Student: The target is a bacterial protein containing the N-terminal domain of the ATP synthase F1 delta/epsilon subunit: MKVTILNPKHVLFEGEAKNVFLPGDMAEFELMDYHAPIVSLLKPGNVIVDWKKKIPIKQGMVKFDNNECMILVEE

The starting nanobody is: QVQLQESGGGLVQAGGSLRLSCAASGSISSNNIMTWYRQAPGKQREWVATMRSGGGTSYASSVEGRFTLSRDNAKNTVYLQMNSLKPEDTAVYYCNLLTVRGDYWGQGTQVTVSS

Here is the predicted structure of the unmutated complex.
């Protein structure tokens, strides 16, 4: 899946990834290739890309659709 | 809050075996990554092995075939079975737990392999 992670000033990550762990507002969850469409708020925690790249966040949101993962965050 | 405790270190002769344990306490996210690192005196910390919550494992080339990860989910414990130990395996071994909630480290356990 294509993953893009942005804050208001910078691209924090852009590229292909196999998985993303997310601190969803309702529950923690994992996104993988061909996941159903989802929009979720993100609470404070870590966004984890490919089981290793850690991006700490204060809040954010994710939109997944058409095998594309867009994540907007505040650090 | 999660706390990690390593155990099972000690002194062993070359060719011997040890089993390290990393026990996690507290509320642990089901999506997690457990990693063993080691640090010898005067060297940088080195990746040894990683276990994903889904069961996938990976090993550094220097230990592959000699070290084996396993886990006991009932005890929230990951094990590192270290066989055919060499003097160059002498180090403090640390476990790390990475989750969406936090990045946690144990205090380390000393492994000393004598010739």
């Amino acid at each position: 899946m294509k993953v893009t992670i942005l804050n208001p000033k910078h691209v924090l990550f852009e590229g292909e990834a196999k998985n993303v762990f997310l601190p969803g507002d309702m529950a923690e969850f994992e996104l993988m290739d061909y996941h159903a469409p989802i929009v979720s708020l993100l609470k404070p925690g870590n966004v984890i890309v490919d089981w290793k790249k850690k991006i700490p966040i204060k809040q954010g949101m994710v939109k997944f659709d058409n095998n594309e993962c867009m994540i907007l965050v505040e650090e | 809050q999660v706390q990690l405790q390593e155990s099972g270190g000690g002194l062993v002769q070359a060719g011997g075996s040890l089993r390290l344990s990393c026990a996690a306490s507290g509320s642990i996210s089901s999506n997690n990554i457990m990693t063993w690192y080691r640090q010898a005196p005067g060297k940088q910390r080195e990746w040894v092995a990683t276990m994903r919550s889904g069961g996938g494992t990976s090993y550094a080339s220097s230990v592959e075939g000699r070290f084996t990860l396993s886990r006991d989910n009932a005890k929230n414990t990951v094990y590192l079975q270290m066989n055919s130990l060499k003097p160059e395996d002498t180090a403090v071994y640390y476990c790390n737990l990475l989750t969406v909630r936090g990045d946690y480290w144990g205090q380390g356990t000393q492994v000393t392999v004598s010739s």

Where do they meet?

Tutor: Mostly on target strands bearing Phe21, Glu28, Asn46, Ile48 and Lys54, beside a loop carrying Trp51. All three of the binder's CDR loops take part. Numbering is sequential along each chain, not an antibody scheme. Every structure and binding effect here is computed rather than measured.

Student: Would p.Asn31Tyr + p.Ile33Thr, in CDR1, bind more weakly or more strongly?

Tutor: More strongly, by prediction. Asn31 meets only target Phe21, while the broad ring of Tyr31 also covers Glu28, Phe29 and Glu30. Thr33 trades isoleucine's packing on target Phe21, Ile48 and Trp51 for a hydrogen bond to the Trp51 backbone. Either mutation could be responsible, and both enter the working design.

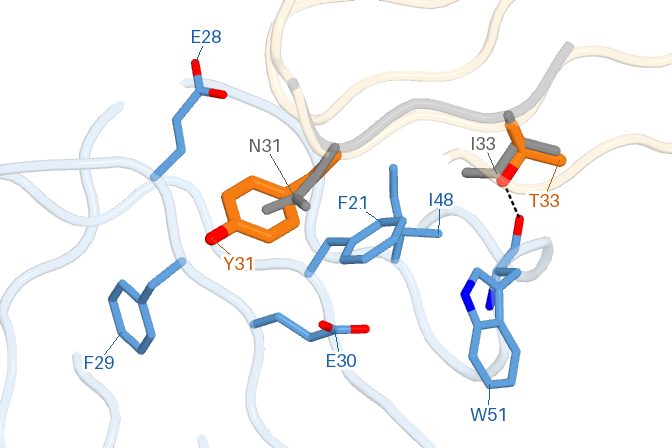
Binder p.Asn31Tyr + p.Ile33Thr near target Phe21, Glu30 and Trp51, with old side chains gray, new ones orange and target residues blue. Here and below, any dashes link polar atoms that lie close in one sampled model; only those that persist from model to model count as bonds in the text.

Student: Is binding better or worse after p.Leu98His + p.Val100Thr, in CDR3?

Tutor: Much worse in the prediction, with no reliable pose. In the working design, Leu98 lies against target Ile48, Lys52 and Lys54, and Val100 against Phe21, Leu22, Pro23 and Glu28. Polar replacements probably suit these largely greasy contacts poorly.

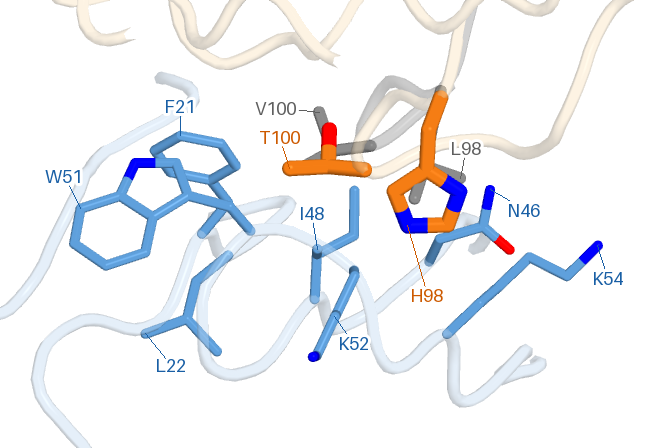
p.Leu98His + p.Val100Thr overlaid on the earlier pose, near target Phe21, Ile48 and Lys54.

Student: Is p.Asn32Arg + p.Thr99Asn predicted to be the better binder?

Tutor: No, far worse, and its placement is uncertain. Binder Asn32 only grazes target Phe21, and Thr99 has a backbone hydrogen bond to target Asn46. Arginine might crowd the site, or asparagine might reshape CDR3, but the contacts don't settle it.

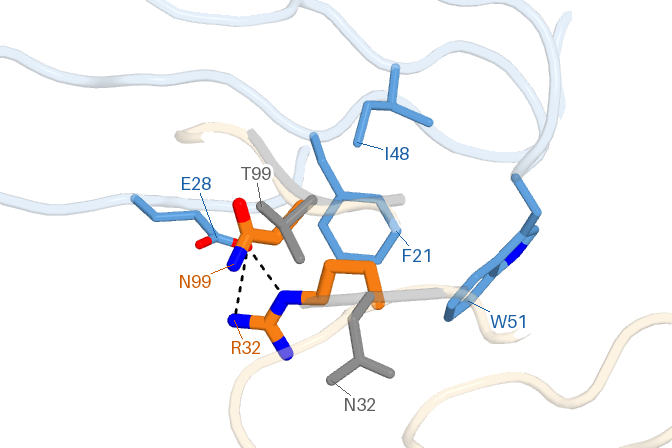
p.Asn32Arg + p.Thr99Asn near target Phe21, Glu28 and Ile48.

Student: Does p.Tyr31Phe + p.Val100Gly lose affinity?

Tutor: Yes, predicted affinity falls sharply, leaving no dependable pose. Phe31 keeps the ring but drops the hydroxyl. Gly100 removes the side chain resting on target Phe21 and Pro23, and may loosen valine's backbone-to-backbone hydrogen bond with Asn46.

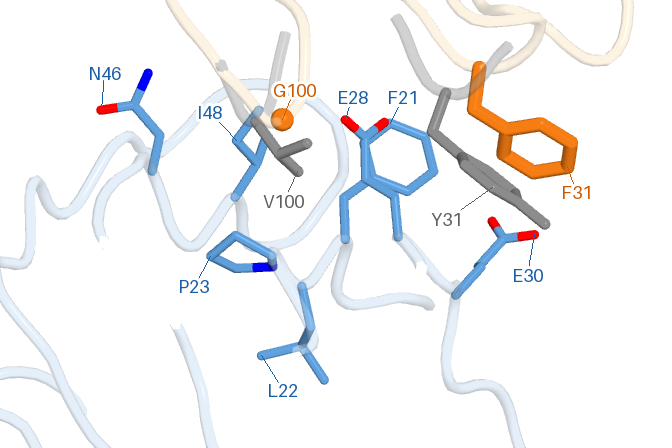
p.Tyr31Phe + p.Val100Gly overlaid on the earlier pose, near target Phe21, Pro23 and Glu30.

Student: Does p.Tyr31Ile + p.Thr99Ser weaken the binder's hold?

Tutor: Yes, the modelled hold is much reduced. Ile31 still meets target Phe21, Glu28 and Phe29 but misses Glu30, while Ser99 keeps the backbone bond to Asn46. That points tentatively to the missing ring, though one lost contact hardly explains so large a drop.

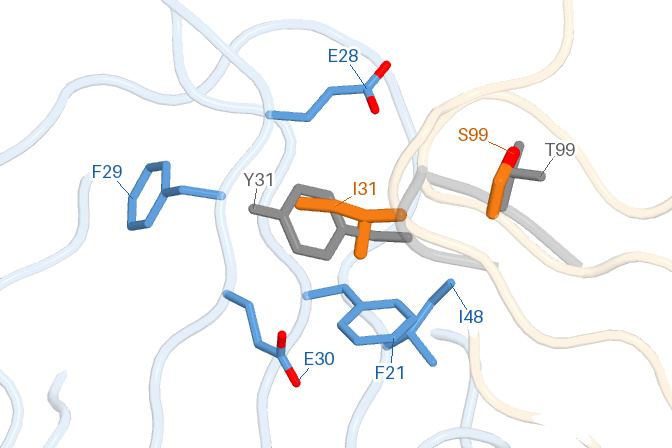
p.Tyr31Ile + p.Thr99Ser near target Phe21, Phe29 and Glu30.

Student: Would p.Thr33Tyr + p.Arg101His be weaker or stronger than the working design?

Tutor: Far weaker, the prediction says, with no settled pose. Tyrosine may be too bulky where Thr33 bonds to the target's Trp51 backbone. Histidine, shorter and mostly neutral, is a poor substitute in binder Arg101's salt bridge with target Glu28.

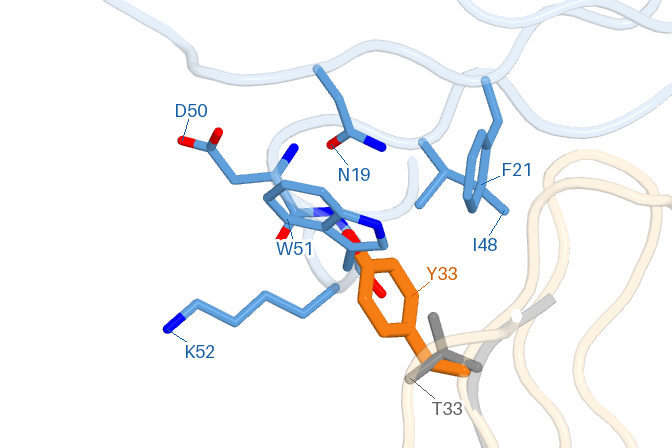
p.Thr33Tyr overlaid on the earlier pose, near target Phe21, Ile48 and Trp51.

Student: Better or worse after p.Tyr31Phe + p.Val100Asn?

Tutor: Much worse, as computed, and it cannot be placed reliably. Asparagine brings a polar amide to valine's spot among target Phe21, Leu22 and Pro23, which probably costs hydrophobic packing. The lost hydroxyl at binder position 31 could also contribute.

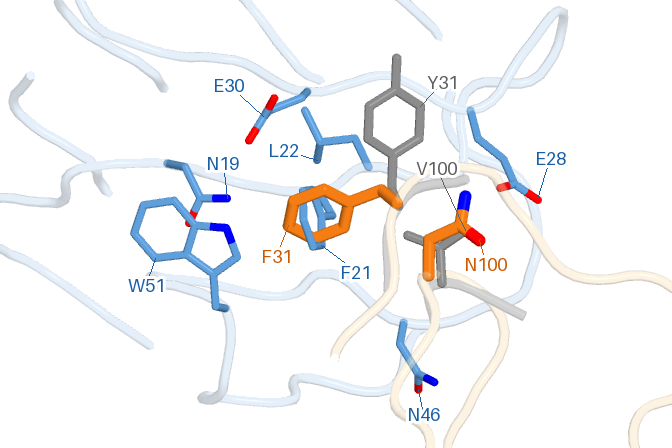
p.Tyr31Phe + p.Val100Asn overlaid on the earlier pose, near target Phe21, Leu22 and Asn46.

Student: Does p.Thr33Gly + p.Val100Ile make a better binder?

Tutor: No, it is predicted worse. Gly33 loses the hydrogen bond and merely brushes target Trp51. Ile100 keeps the backbone bond with target Asn46 but loses Leu22. CDR1 also seems to shift: binder Asn32 gains target Phe21 and Ile48, but Tyr31 leaves Phe21 and Glu28, and binder Ser29 loses its hydrogen bond to Glu28.

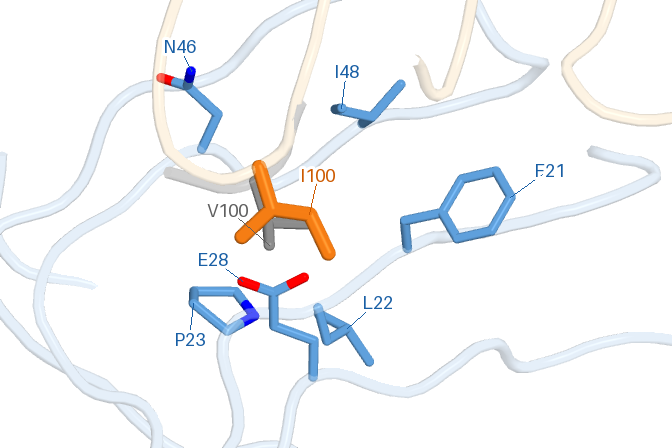
p.Val100Ile near target Phe21, Leu22, Pro23 and Asn46.

Student: Is affinity lost with p.Tyr31Phe + p.Val100Tyr?

Tutor: Yes, a large predicted loss, without a trustworthy pose. Tyrosine may not fit where valine sits against target Phe21 and Pro23. Phe31 has only appeared alongside a Val100 mutation, so its own effect is unknown.

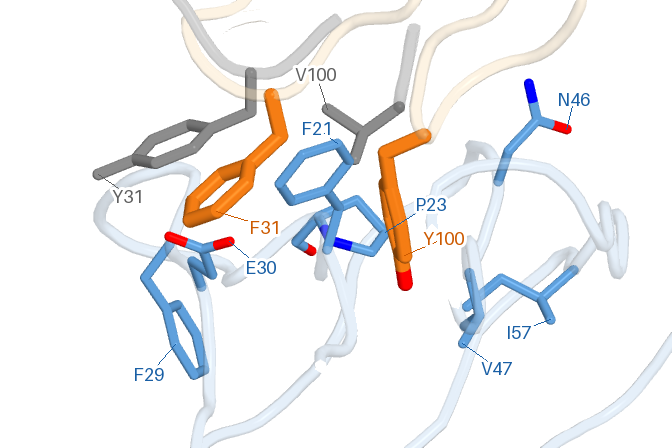
p.Tyr31Phe + p.Val100Tyr overlaid on the earlier pose, near target Phe21, Pro23 and Glu30.

Student: Does p.Gly102Glu + p.Asp103Ser loosen the hold?

Tutor: Yes, greatly in the model, and no clear pose emerges. Binder Asp103 forms a salt bridge with target Lys54, which neutral serine cannot. Gly102 scarcely touches target Asn46, but its flexibility may help CDR3 turn.

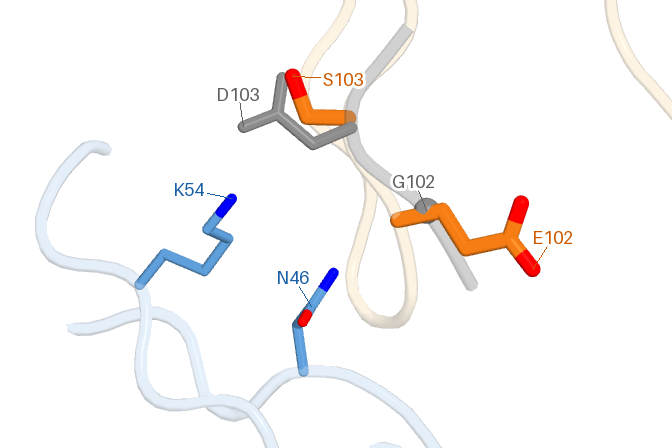
p.Gly102Glu + p.Asp103Ser overlaid on the earlier pose, near target Asn46 and Lys54.

Student: Weaker or stronger with p.Leu98Tyr + p.Asp103Leu?

Tutor: Predicted far weaker, with its position unresolved. Leu103 has no charge to offer target Lys54, and Tyr98 may overfill leucine's place beside target Ile48.

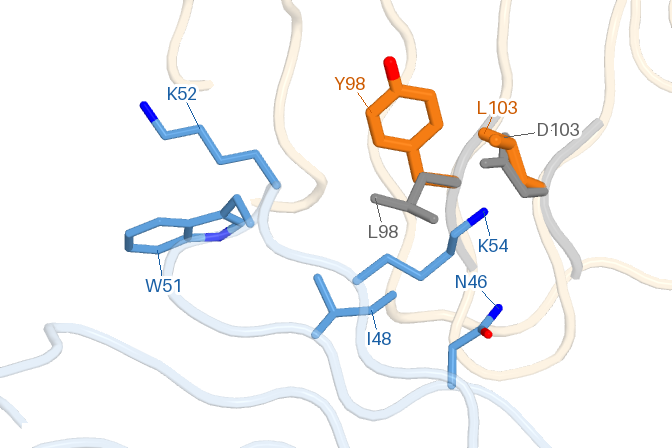
p.Leu98Tyr + p.Asp103Leu overlaid on the earlier pose, near target Ile48, Lys52 and Lys54.

Student: Would it bind better or worse after p.Leu98Lys + p.Asp103Thr?

Tutor: Much worse, by prediction, again lacking a credible pose. The pair adds a positive charge near target Lys52 and Lys54 while removing the negative partner of Lys54, so repulsion is plausible.

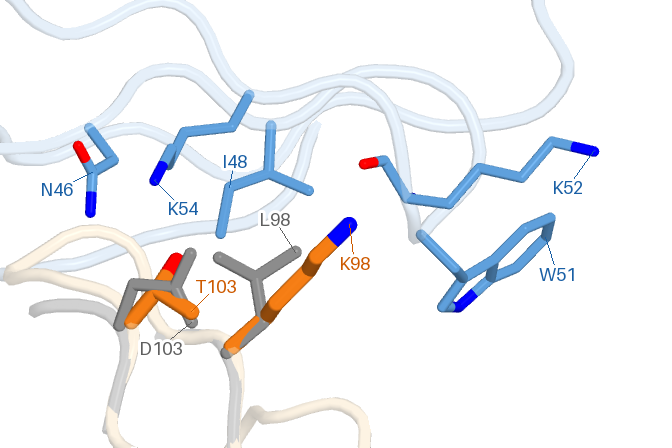
p.Leu98Lys + p.Asp103Thr overlaid on the earlier pose, near target Ile48, Lys52 and Lys54.

Student: Is p.Gly102Asn + p.Asp103Asn predicted to do better?

Tutor: No, far worse, and how it would sit is unclear. Asparagine keeps aspartate's shape without its charge, which suggests the bridge to target Lys54 matters. Losing the binder's glycine could hurt too.

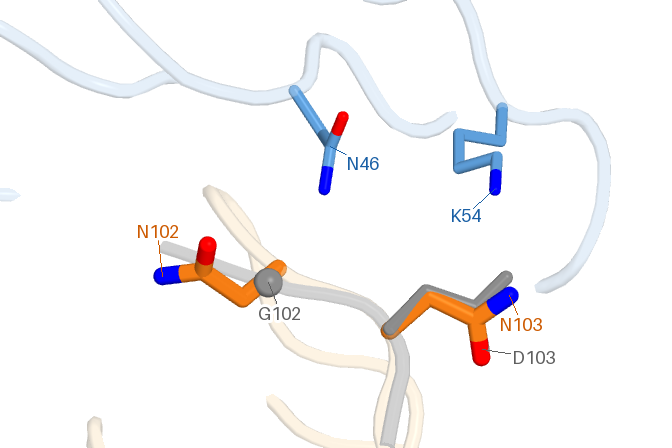
p.Gly102Asn + p.Asp103Asn overlaid on the earlier pose, near target Asn46 and Lys54.

Student: Does p.Arg52Ile + p.Thr99Val cost affinity?

Tutor: Yes, computed affinity drops steeply, with no convincing pose. Arg52, in CDR2, lies against target Trp51, and shorter isoleucine may not reach it. Valine swaps Thr99's hydroxyl for a methyl, though the bond to target Asn46 involves backbone, so the cause is uncertain.

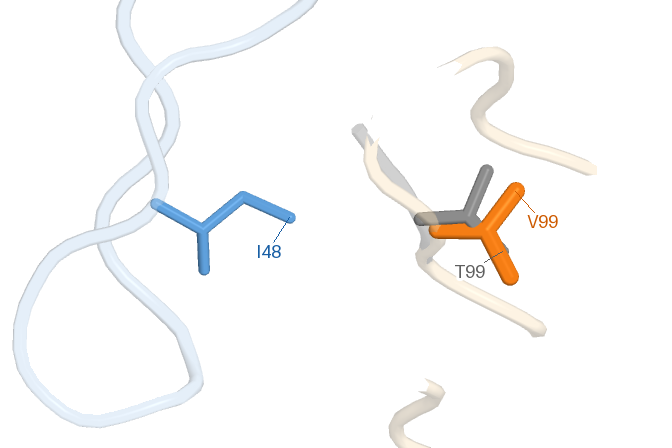
p.Thr99Val near target Ile48.

Student: Does p.Ser58Asp + p.Thr99Ser reduce the hold?

Tutor: No, the predicted hold becomes firmer, and both mutations join the working design. The contacts don't explain why: CDR2 position 58 has no lasting target contact before or after, and Ser99 keeps the backbone bond to target Asn46. Since serine is tolerated here, Ile31 looks the likelier cause of the earlier drop.

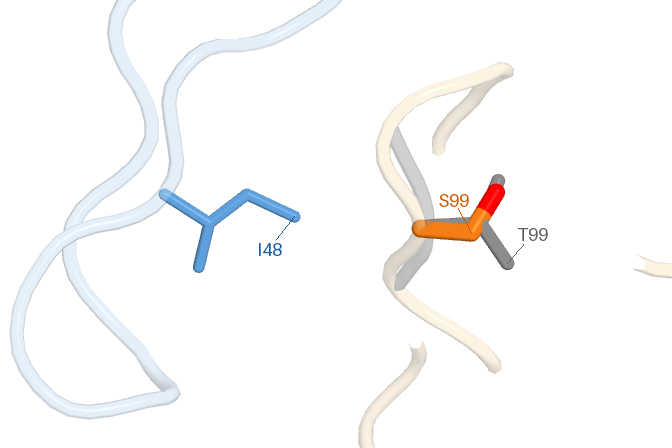
p.Thr99Ser near target Ile48.

Student: Would p.Thr33Ser + p.Ser53Arg bind more weakly or more strongly?

Tutor: More strongly, the model suggests, so both are kept. Ser33 retains the bond to the target's Trp51 backbone and also packs against that residue. In CDR2, Ser53 hardly reaches target Phe21, whereas long, positive Arg53 lies against it and forms a salt bridge with Glu30. Either mutation may help, despite binder Arg52 now sitting near the like charge of target Lys18.

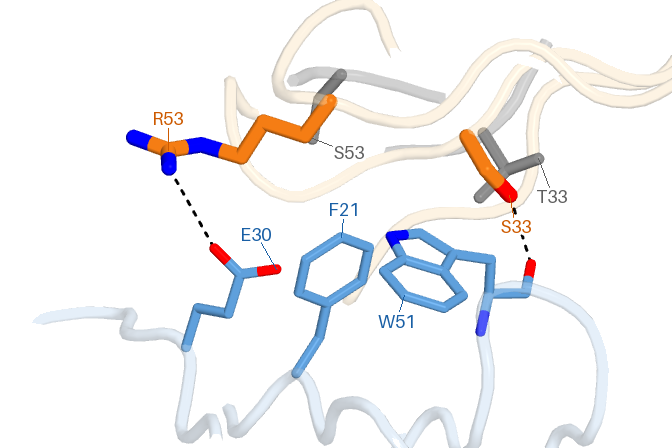
p.Thr33Ser + p.Ser53Arg near target Phe21, Glu30 and Trp51.

Student: Which design is best overall?

Tutor: That one, with a confidently modelled interface and far better predicted binding than the start. It carries p.Asn31Tyr + p.Ile33Ser + p.Ser53Arg + p.Ser58Asp + p.Thr99Ser: QVQLQESGGGLVQAGGSLRLSCAASGSISSYNSMTWYRQAPGKQREWVATMRRGGGTDYASSVEGRFTLSRDNAKNTVYLQMNSLKPEDTAVYYCNLLSVRGDYWGQGTQVTVSS

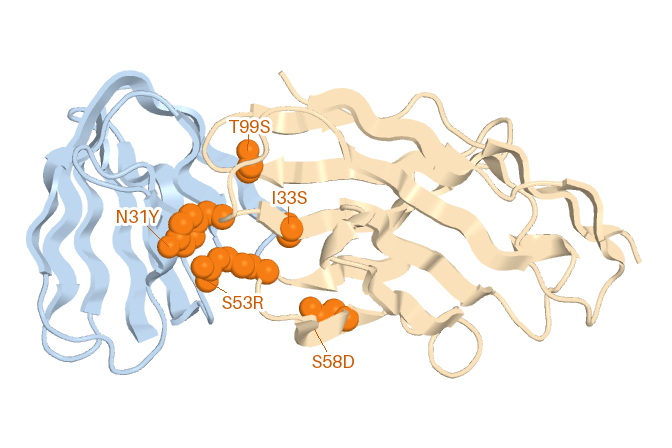
The final complex, with the target pale blue, the binder pale orange and side chains that differ from the start as orange spheres.

Student: So what does this target want from a binder?

Tutor: Every step pairs two mutations, so single preferences are inferences. The predictions favor a compact hydrophobic CDR3 core: Val100 on target Phe21, Leu22 and Pro23, and Leu98 on Ile48, with binder positions 99 and 100 hydrogen-bonding through backbone to target Asn46. In CDR1, they favor tyrosine at 31, spanning target Phe21 and Glu30, and a small hydroxyl side chain at 33, beside Trp51. Around these they favor opposite charges: binder Arg53 with target Glu30, Arg101 with Glu28, and Asp103 with Lys54.

They argue against polar or bulky replacements at binder positions 98 and 100, glycine at 100, glycine or tyrosine at 33, and removing the charge at 101 or 103.